Q: The target is human protein Hikeshi (HIKESHI): MFGCLVAGRLVQTAAQQVAEDKFVFDLPDYESINHVVVFMLGTIPFPEGMGGSVYFSYPDSNGMPVWQLLGFVTNGKPSAIFKISGLKSGEGSQHPFGAMNIVRTPSVAQIGISVELLDSMAQQTPVGNAAVSSVDSFTQFTQKMLDNFYNFASSFAVSQAQMTPSPSEMFIPANVVLKWYENFQRRLAQNPLFW

The starting binder is: SVEELAEEIRLALEYVQRIYERAKKLLEQGDVEKALRRLQLAYRWAKIALERAQELGLTELIEEAQELIQQIEELMEKIRESQ

Computed backbone of the complex, before any changes:
Amino acid sequence: MFGCLVAGRLVQTAAQQVAEDKFVFDLPDYESINHVVVFMLGTIPFPEGMGGSVYFSYPDSNGMPVWQLLGFVTNGKPSAIFKISGLKSGEGSQHPFGAMNIVRTPSVAQIGISVELLDSMAQQTPVGNAAVSSVDSFTQFTQKMLDNFYNFASSFAVSQAQMTPSPSEMFIPANVVLKWYENFQRRLAQNPLFW
Amino acid sequence: SVEELAEEIRLALEYVQRIYERAKKLLEQGDVEKALRRLQLAYRWAKIALERAQELGLTELIEEAQELIQQIEELMEKIRESQ
């Protein structure tokens, strides 16, 4: 159903169900996070006439959760990028997540998804700094994600002298990953929407 | 992969099961309107999960979705009979 992605981190695909129609992803070390992507995995959509209101929650100076409406995901817009770097001292929004945020360390924020009727969502106003409508911002986030993939994959590169290959094993030369990475970056720079 | 799609369907059915159990508790508390809203949500998602499982030929998930749909339908019918 839902996915949550932060640049430099593994994608989260198993949201914690905190109520029948409410789902959360934990964001440890949230102060280092500038952007988050919330998306539908694609197999199980929202029911007809419904969508998801997306919230960001962080602990205030007293350790109490502050919830802010970031925006929406729908079957017509199944992914969105949200800027959270400016929200860590913002004012709270009206929200449906009551006391469902049970146990949380002070350094952990949450992304909340509330499954709601589209008509109800249309009456909600996201915080003004959260939505990322610029293709340049999405391209920068994608770039950071690709940097992470390259660094991860290249950490498994071995020299020929270090290899002890099994006859059934396949190897990818480290330069193939670099070439893919450079090509993908170039294509994004030419057309940020080629993806 | 089919395995990744099957895992997403299985997770959705787990969510539906928890919605169903919550609806039963709400009925025990006499909160019929809230229970019915939960059952309608659970029903819609269970039907979608069934369609996806059928498209992929995932027999075990088809059976799980059908059983859950039947349980939801039975509970909704009990509510209608009591009105």
């Amino acid at each position: 159903m839902f996915g949550c992605l932060v640049a430099g981190r593994l994608v989260q695909t198993a949201a914690q169900q905190v109520a029948e129609d409410k789902f959360v992803f934990d964001l440890p070390d949230y102060e280092s996070i500038n952007h988050v992507v919330v998306f539908m995995l694609g197999t199980i959509p929202f029911p007809e006439g419904m969508g998801g209101s997306v919230y960001f929650s962080y602990p205030d100076s007293n350790g109490m959760p502050v919830w802010q409406l970031l925006g929406f995901v729908t079957n017509g817009k199944p992914s969105a990028i949200f800027k959270i770097s400016g929200l860590k001292s913002g004012e709270g929004s009206q929200h449906p997540f009551g006391a469902m945020n049970i146990v949380r360390t002070p350094s952990v924020a949450q992304i909340g998804i509330s499954v709601e009727l589209l008509d109800s969502m249309a009456q909600q106003t996201p915080v003004g700094n959260a939505a990322v409508s610029s293709v340049d911002s999405f391209t920068q986030f994608t770039q950071k994600m690709l940097d992470n993939f390259y660094n991860f994959a290249s950490s498994f590169a071995v020299s020929q002298a270090q290899m002890t290959p099994s006859p059934s094993e396949m190897f990818i030369p480290a330069n193939v990953v670099l070439k893919w990475y450079e090509n993908f970056q170039r294509r994004l720079a030419q057309n940020p929407l080629f993806w | 992969s089919v395995e990744e799609l099957a895992e997403e369907i299985r997770l959705a059915l787990e969510y539906v099961q928890r919605i169903y159990e919550r609806a039963k508790k709400l009925l025990e508390q006499g909160d019929v309107e809230k229970a019915l809203r939960r059952l309608q949500l659970a029903y819609r998602w269970a039907k979608i999960a069934l369609e996806r499982a059928q498209e992929l030929g995932l027999t075990e998930l088809i059976e799980e979705a059908q059983e859950l749909i039947q349980q939801i339908e039975e509970l909704m019918e009990k509510i209608r009979e009591s009105q």

A: All structures and outcomes here are computed predictions, with nothing measured in a lab.

Q: Can you tell me whether the binder substitution Y15F improves or worsens binding?

A: It greatly worsens predicted binding. Y15, on the binder's first helix, rests against target M1, Q17 and F23 and hydrogen-bonds to the backbone of target A15. With phenylalanine, the binder has no reliable placement on the target. The ring remains and only the hydroxyl goes, which suggests that the hydrogen bond is an important anchor. Y15 stays.

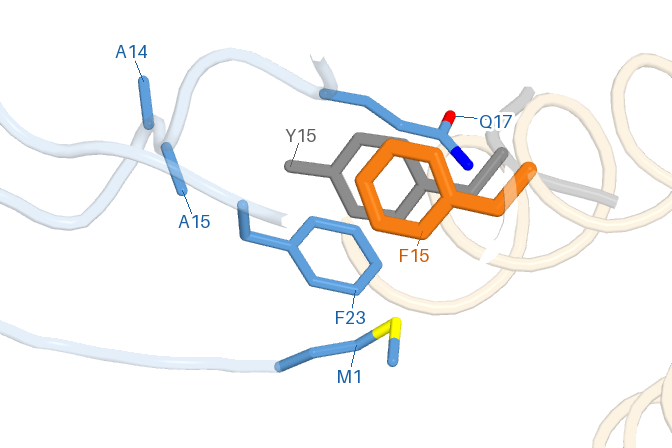
Y15F is shown beside target M1, A14, A15, Q17 and F23, with the old side chain gray, the new one orange and target residues blue. These views use one predicted model apiece and draw its polar contacts as dashes; the description keeps to bonds found in a majority of the models.

Q: Would R44K/E51L make the binder better?

A: Probably not; predicted binding looks unchanged. On the second helix, lysine at 44 lies against target P47 as arginine does, and neither glutamate nor leucine at 51 has a steady partner on the target. The starting sequence remains the working design.

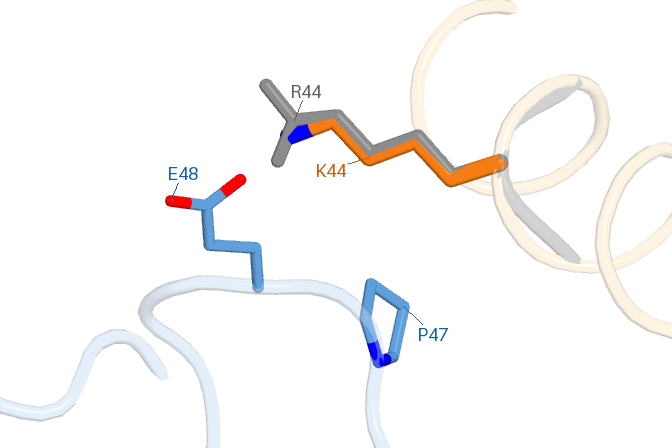
R44K is shown near target P47 and E48, with the old binder laid onto the new pose.

Q: Would R37M/R44K disrupt binding?

A: No, binding looks undisturbed in the prediction. Binder position 37, also on the second helix, makes no lasting contact as arginine or methionine, and position 44 still meets target P47. Neither substitution is carried forward from this step.

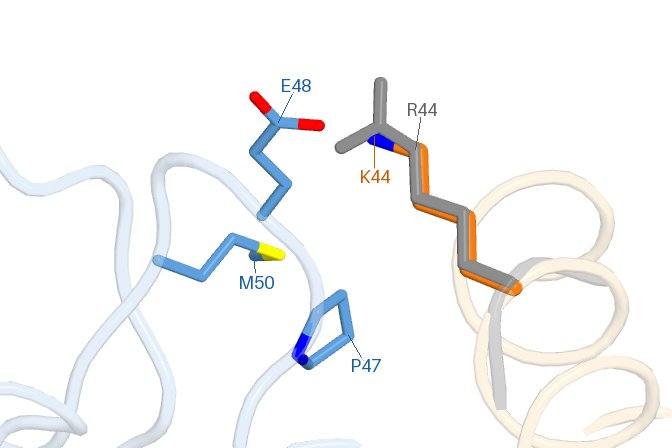
R44K is shown near target P47, E48 and M50.

Q: To decide what to keep, should we expect R44K alone to bind worse than the working design?

A: No, it is predicted to bind better. Both side chains are positively charged and both lean on target P47, so the contacts don't explain the gain. The earlier neutral results suggest that E51L and R37M each offset it. R44K joins the working design.

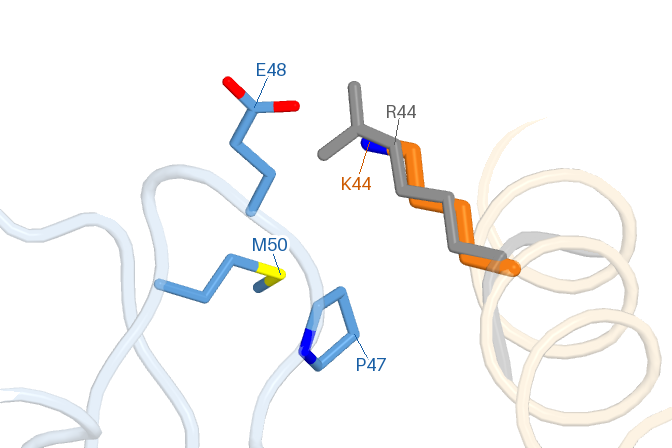
R44K on its own is shown with target P47, E48 and M50.

Q: Does R22Y improve or worsen binding?

A: It slightly worsens predicted binding. R22, on the first helix, forms a salt bridge with target E20 in the starting design but has no steady contact in the working design. Tyrosine reaches E20, and binder R52 gains contact with target I44. Losing a positive charge near the acidic E20 may outweigh those additions. R22 stays.

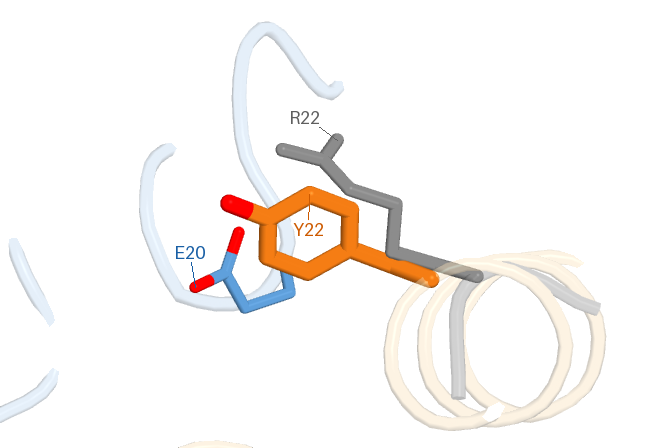
R22Y is shown beside target E20.

Q: Would L5I/L41K/A49V make the binder better?

A: Probably not; it is expected to bind worse. Position 5, on the first helix, only grazes target T43 either way. On the second helix, V49 sits more closely against target I44 than alanine does, while L41K trades a nonpolar contact with target M50 for salt bridges to target E20 and D21.

Elsewhere, binder Y15 gains a hydrogen bond to target D21 but loses the one to the target's A15 backbone. Binder W45 picks up target I44 and F46, binder E8 loses its bond to the target's T43 backbone, and binder L11 leaves target A14. The new contacts may come at the expense of more useful ones, though no single substitution can be blamed. None is kept.

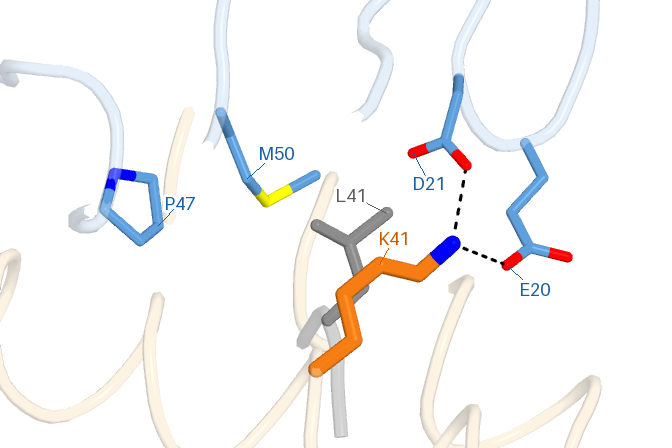
L41K is shown among target E20, D21, P47 and M50.

Q: Would K44M disrupt binding?

A: Yes, though the predicted loss is slight. Methionine touches target P47 just as lysine does. The positive charge may help a little, but charge cannot be the whole story, since arginine also does less well than lysine. K44 stays.

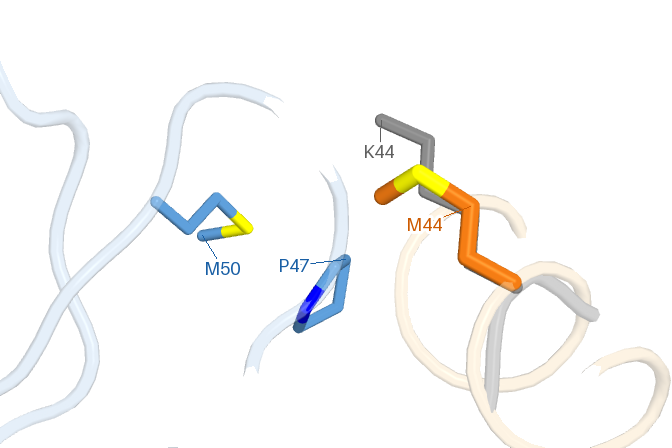
K44M is shown near target P47 and M50.

Q: Should the I19M variant bind worse than the working design, or is it one to keep?

A: It is predicted to bind worse. Both residues at this first-helix position touch target E20. Binder L41 gains contact with target D21 and binder I48 with target P47, but binder W45 loses its hydrogen bond to the backbone of target P45. The longer, more flexible methionine may shift how the helices sit on the target. I19 stays.

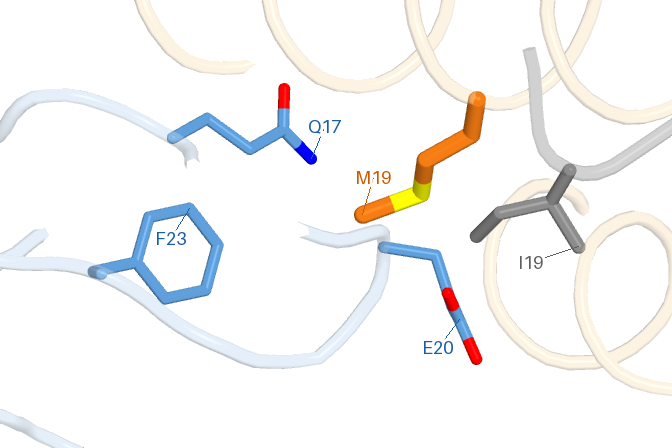
I19M is shown beside target Q17, E20 and F23.

Q: Can you tell me whether E14Q helps or hurts binding?

A: Neither; the prediction looks neutral. This first-helix position has no steady target contact before or after, which may be why removing its negative charge matters little. The working design keeps E14.

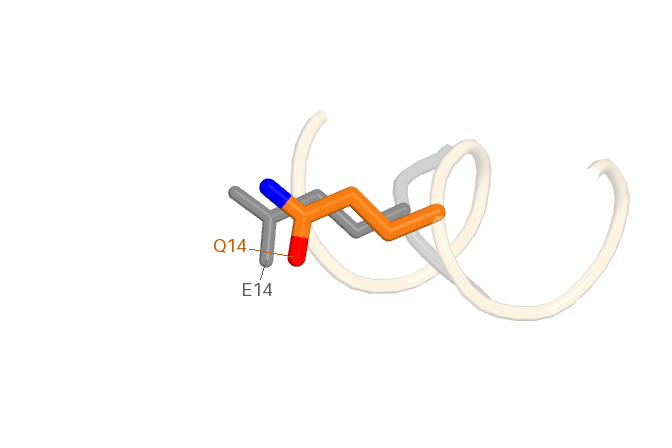
E14Q is shown with no target residue close enough to be drawn.

Q: Would L11R/R38A/K47R make the binder better?

A: Probably, yes, and the predicted gain is large. On the first helix, arginine at 11 keeps leucine's contact with target A14, as its long carbon stem allows. On the second, alanine at 38 still touches target E20 but gives up the salt bridge, and position 47 has no steady contact either way. Binder L41 also gains contact with target D21.

That salt bridge appears dispensable here, but the contacts don't account for so large a gain, and the step doesn't isolate its source. All three substitutions enter the working design.

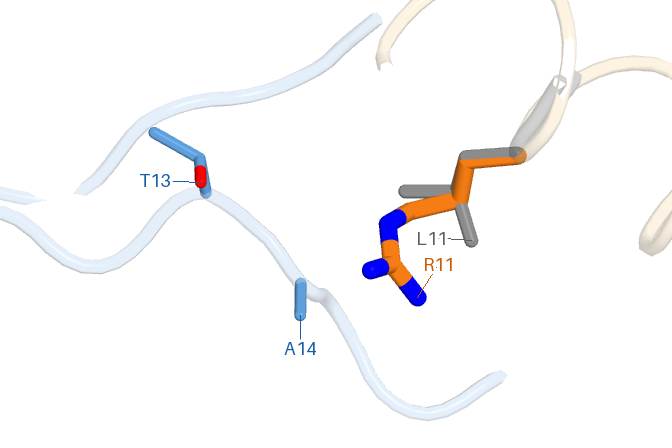
L11R is shown beside target T13 and A14.

Q: Would I19H/R47K disrupt binding?

A: Yes, predicted binding is severely disrupted. Beforehand, binder I19 rests on target E20 and binder R47 has no steady contact; afterwards, no trustworthy bound arrangement emerges. Histidine puts a polar ring where even methionine is unfavorable, making I19H the likelier cause, though R47K may contribute. Neither is kept.

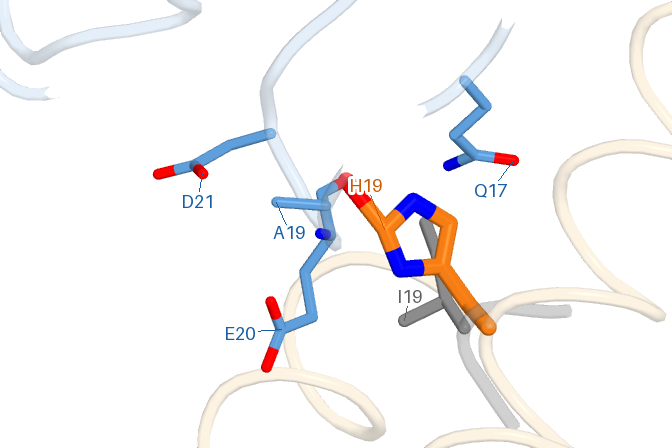
I19H is shown near target Q17, A19, E20 and D21.

Q: In choosing between L5R/E14R and the working design, should we expect the variant to bind worse?

A: No, it should bind better, according to the prediction. Binder position 5 still only brushes target T43, and position 14 remains without a steady partner, while binder R52 gains contact with target I44. That contact also appears with R22Y, so it is a weak explanation. Added positive charge may suit a site bearing acidic residues such as target E20 and D21, but neither substitution can be credited alone. Both are carried forward.

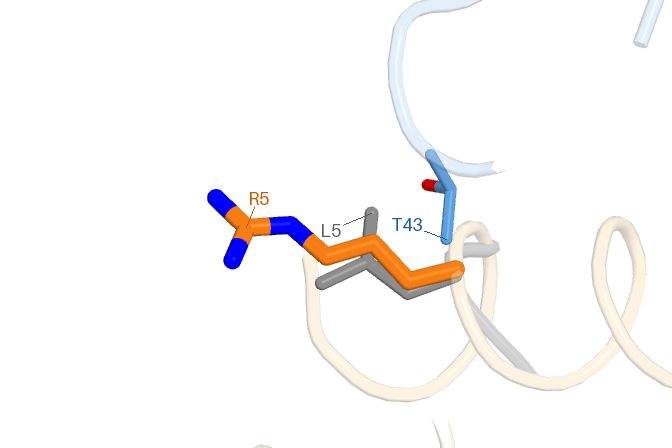
L5R is shown beside target T43.

Q: Does L26R/R47K improve or worsen binding?

A: Neither; computed binding is about the same. L26, on the first helix, makes no steady contact, whereas arginine there forms a salt bridge with target E20. Binder position 47 stays out of regular contact. A new salt bridge therefore need not bring a net gain, and the tolerance of R47K here points further toward I19H as the earlier problem. The working design is unchanged.

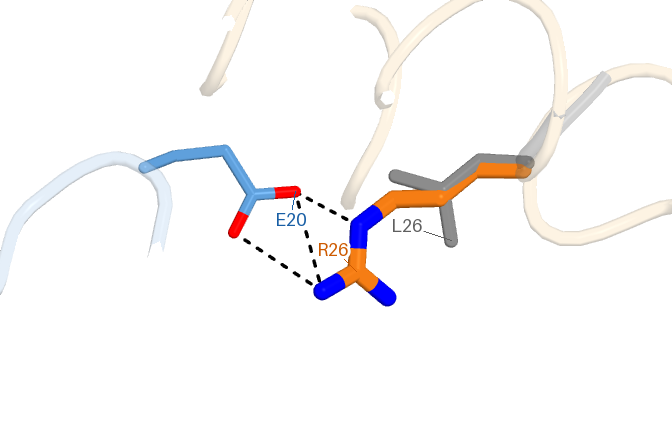
L26R is shown beside target E20.

Q: Would E8M make the binder better?

A: Probably not; predicted binding looks far worse. E8, on the first helix, nestles against target M1, L41, T43 and I44, hydrogen-bonding to the backbones of M1, T43 and I44 and to the T43 side chain. With methionine, the binder's position becomes uncertain. The likely reason is that a nonpolar side chain cannot replace the carboxylate in this network. E8 stays.

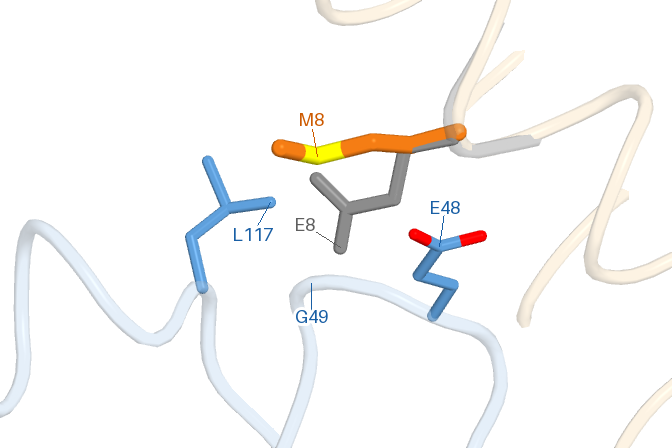
E8M is shown near target E48, G49 and L117, with the old binder laid onto the new pose.

Q: Which design comes out best overall?

A: The one carrying L5R/L11R/E14R/R38A/R44K/K47R, which has a confidently modelled interface and is predicted to bind far better than the start: SVEERAEEIRRALRYVQRIYERAKKLLEQGDVEKALRALQLAYKWARIALERAQELGLTELIEEAQELIQQIEELMEKIRESQ

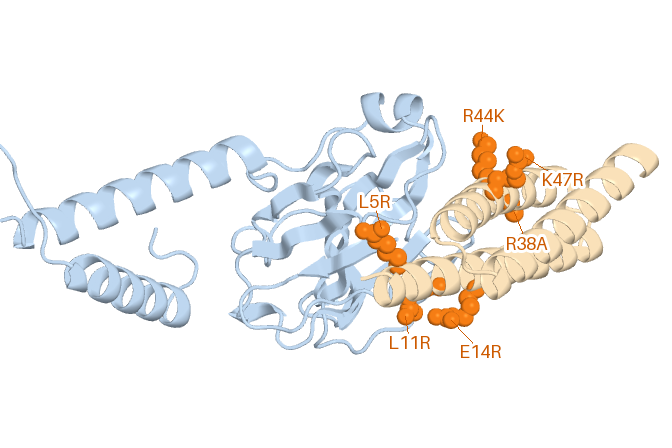
The whole final complex is shown with the target pale blue, the binder pale orange and side chains that differ from the start as orange spheres.

Q: What does this target want from a binder?

A: The predictions favor hydrogen bonds to the backbone of the target's loops, surrounded by nonpolar contacts. On the binder's first helix, that means glutamate at 8 for target M1, T43 and I44, and tyrosine at 15, with its hydroxyl, for target A15. Compact, branched isoleucine is preferred at 19.

On the second helix, binder W45 lies against target M1, F23, P47 and V115 and bonds to the target's P45 backbone. Binder I48 and R52, with I9 and A12 from the first helix, cover the target loop around T43 and I44. These five are never varied, so their case rests on modelled contacts alone. At binder position 44, lysine is favored over arginine or methionine, and the best design keeps leucine at 41 against target M50.

Around this core, the predictions favor binder arginines at 5 and 14 as a pair, and at 11 and 47 together with alanine at 38. They argue against removing the polar groups at 8 or 15, reshaping position 19, or pursuing salt bridges to target E20 and D21 for their own sake, since the variants that add them are no better or are worse.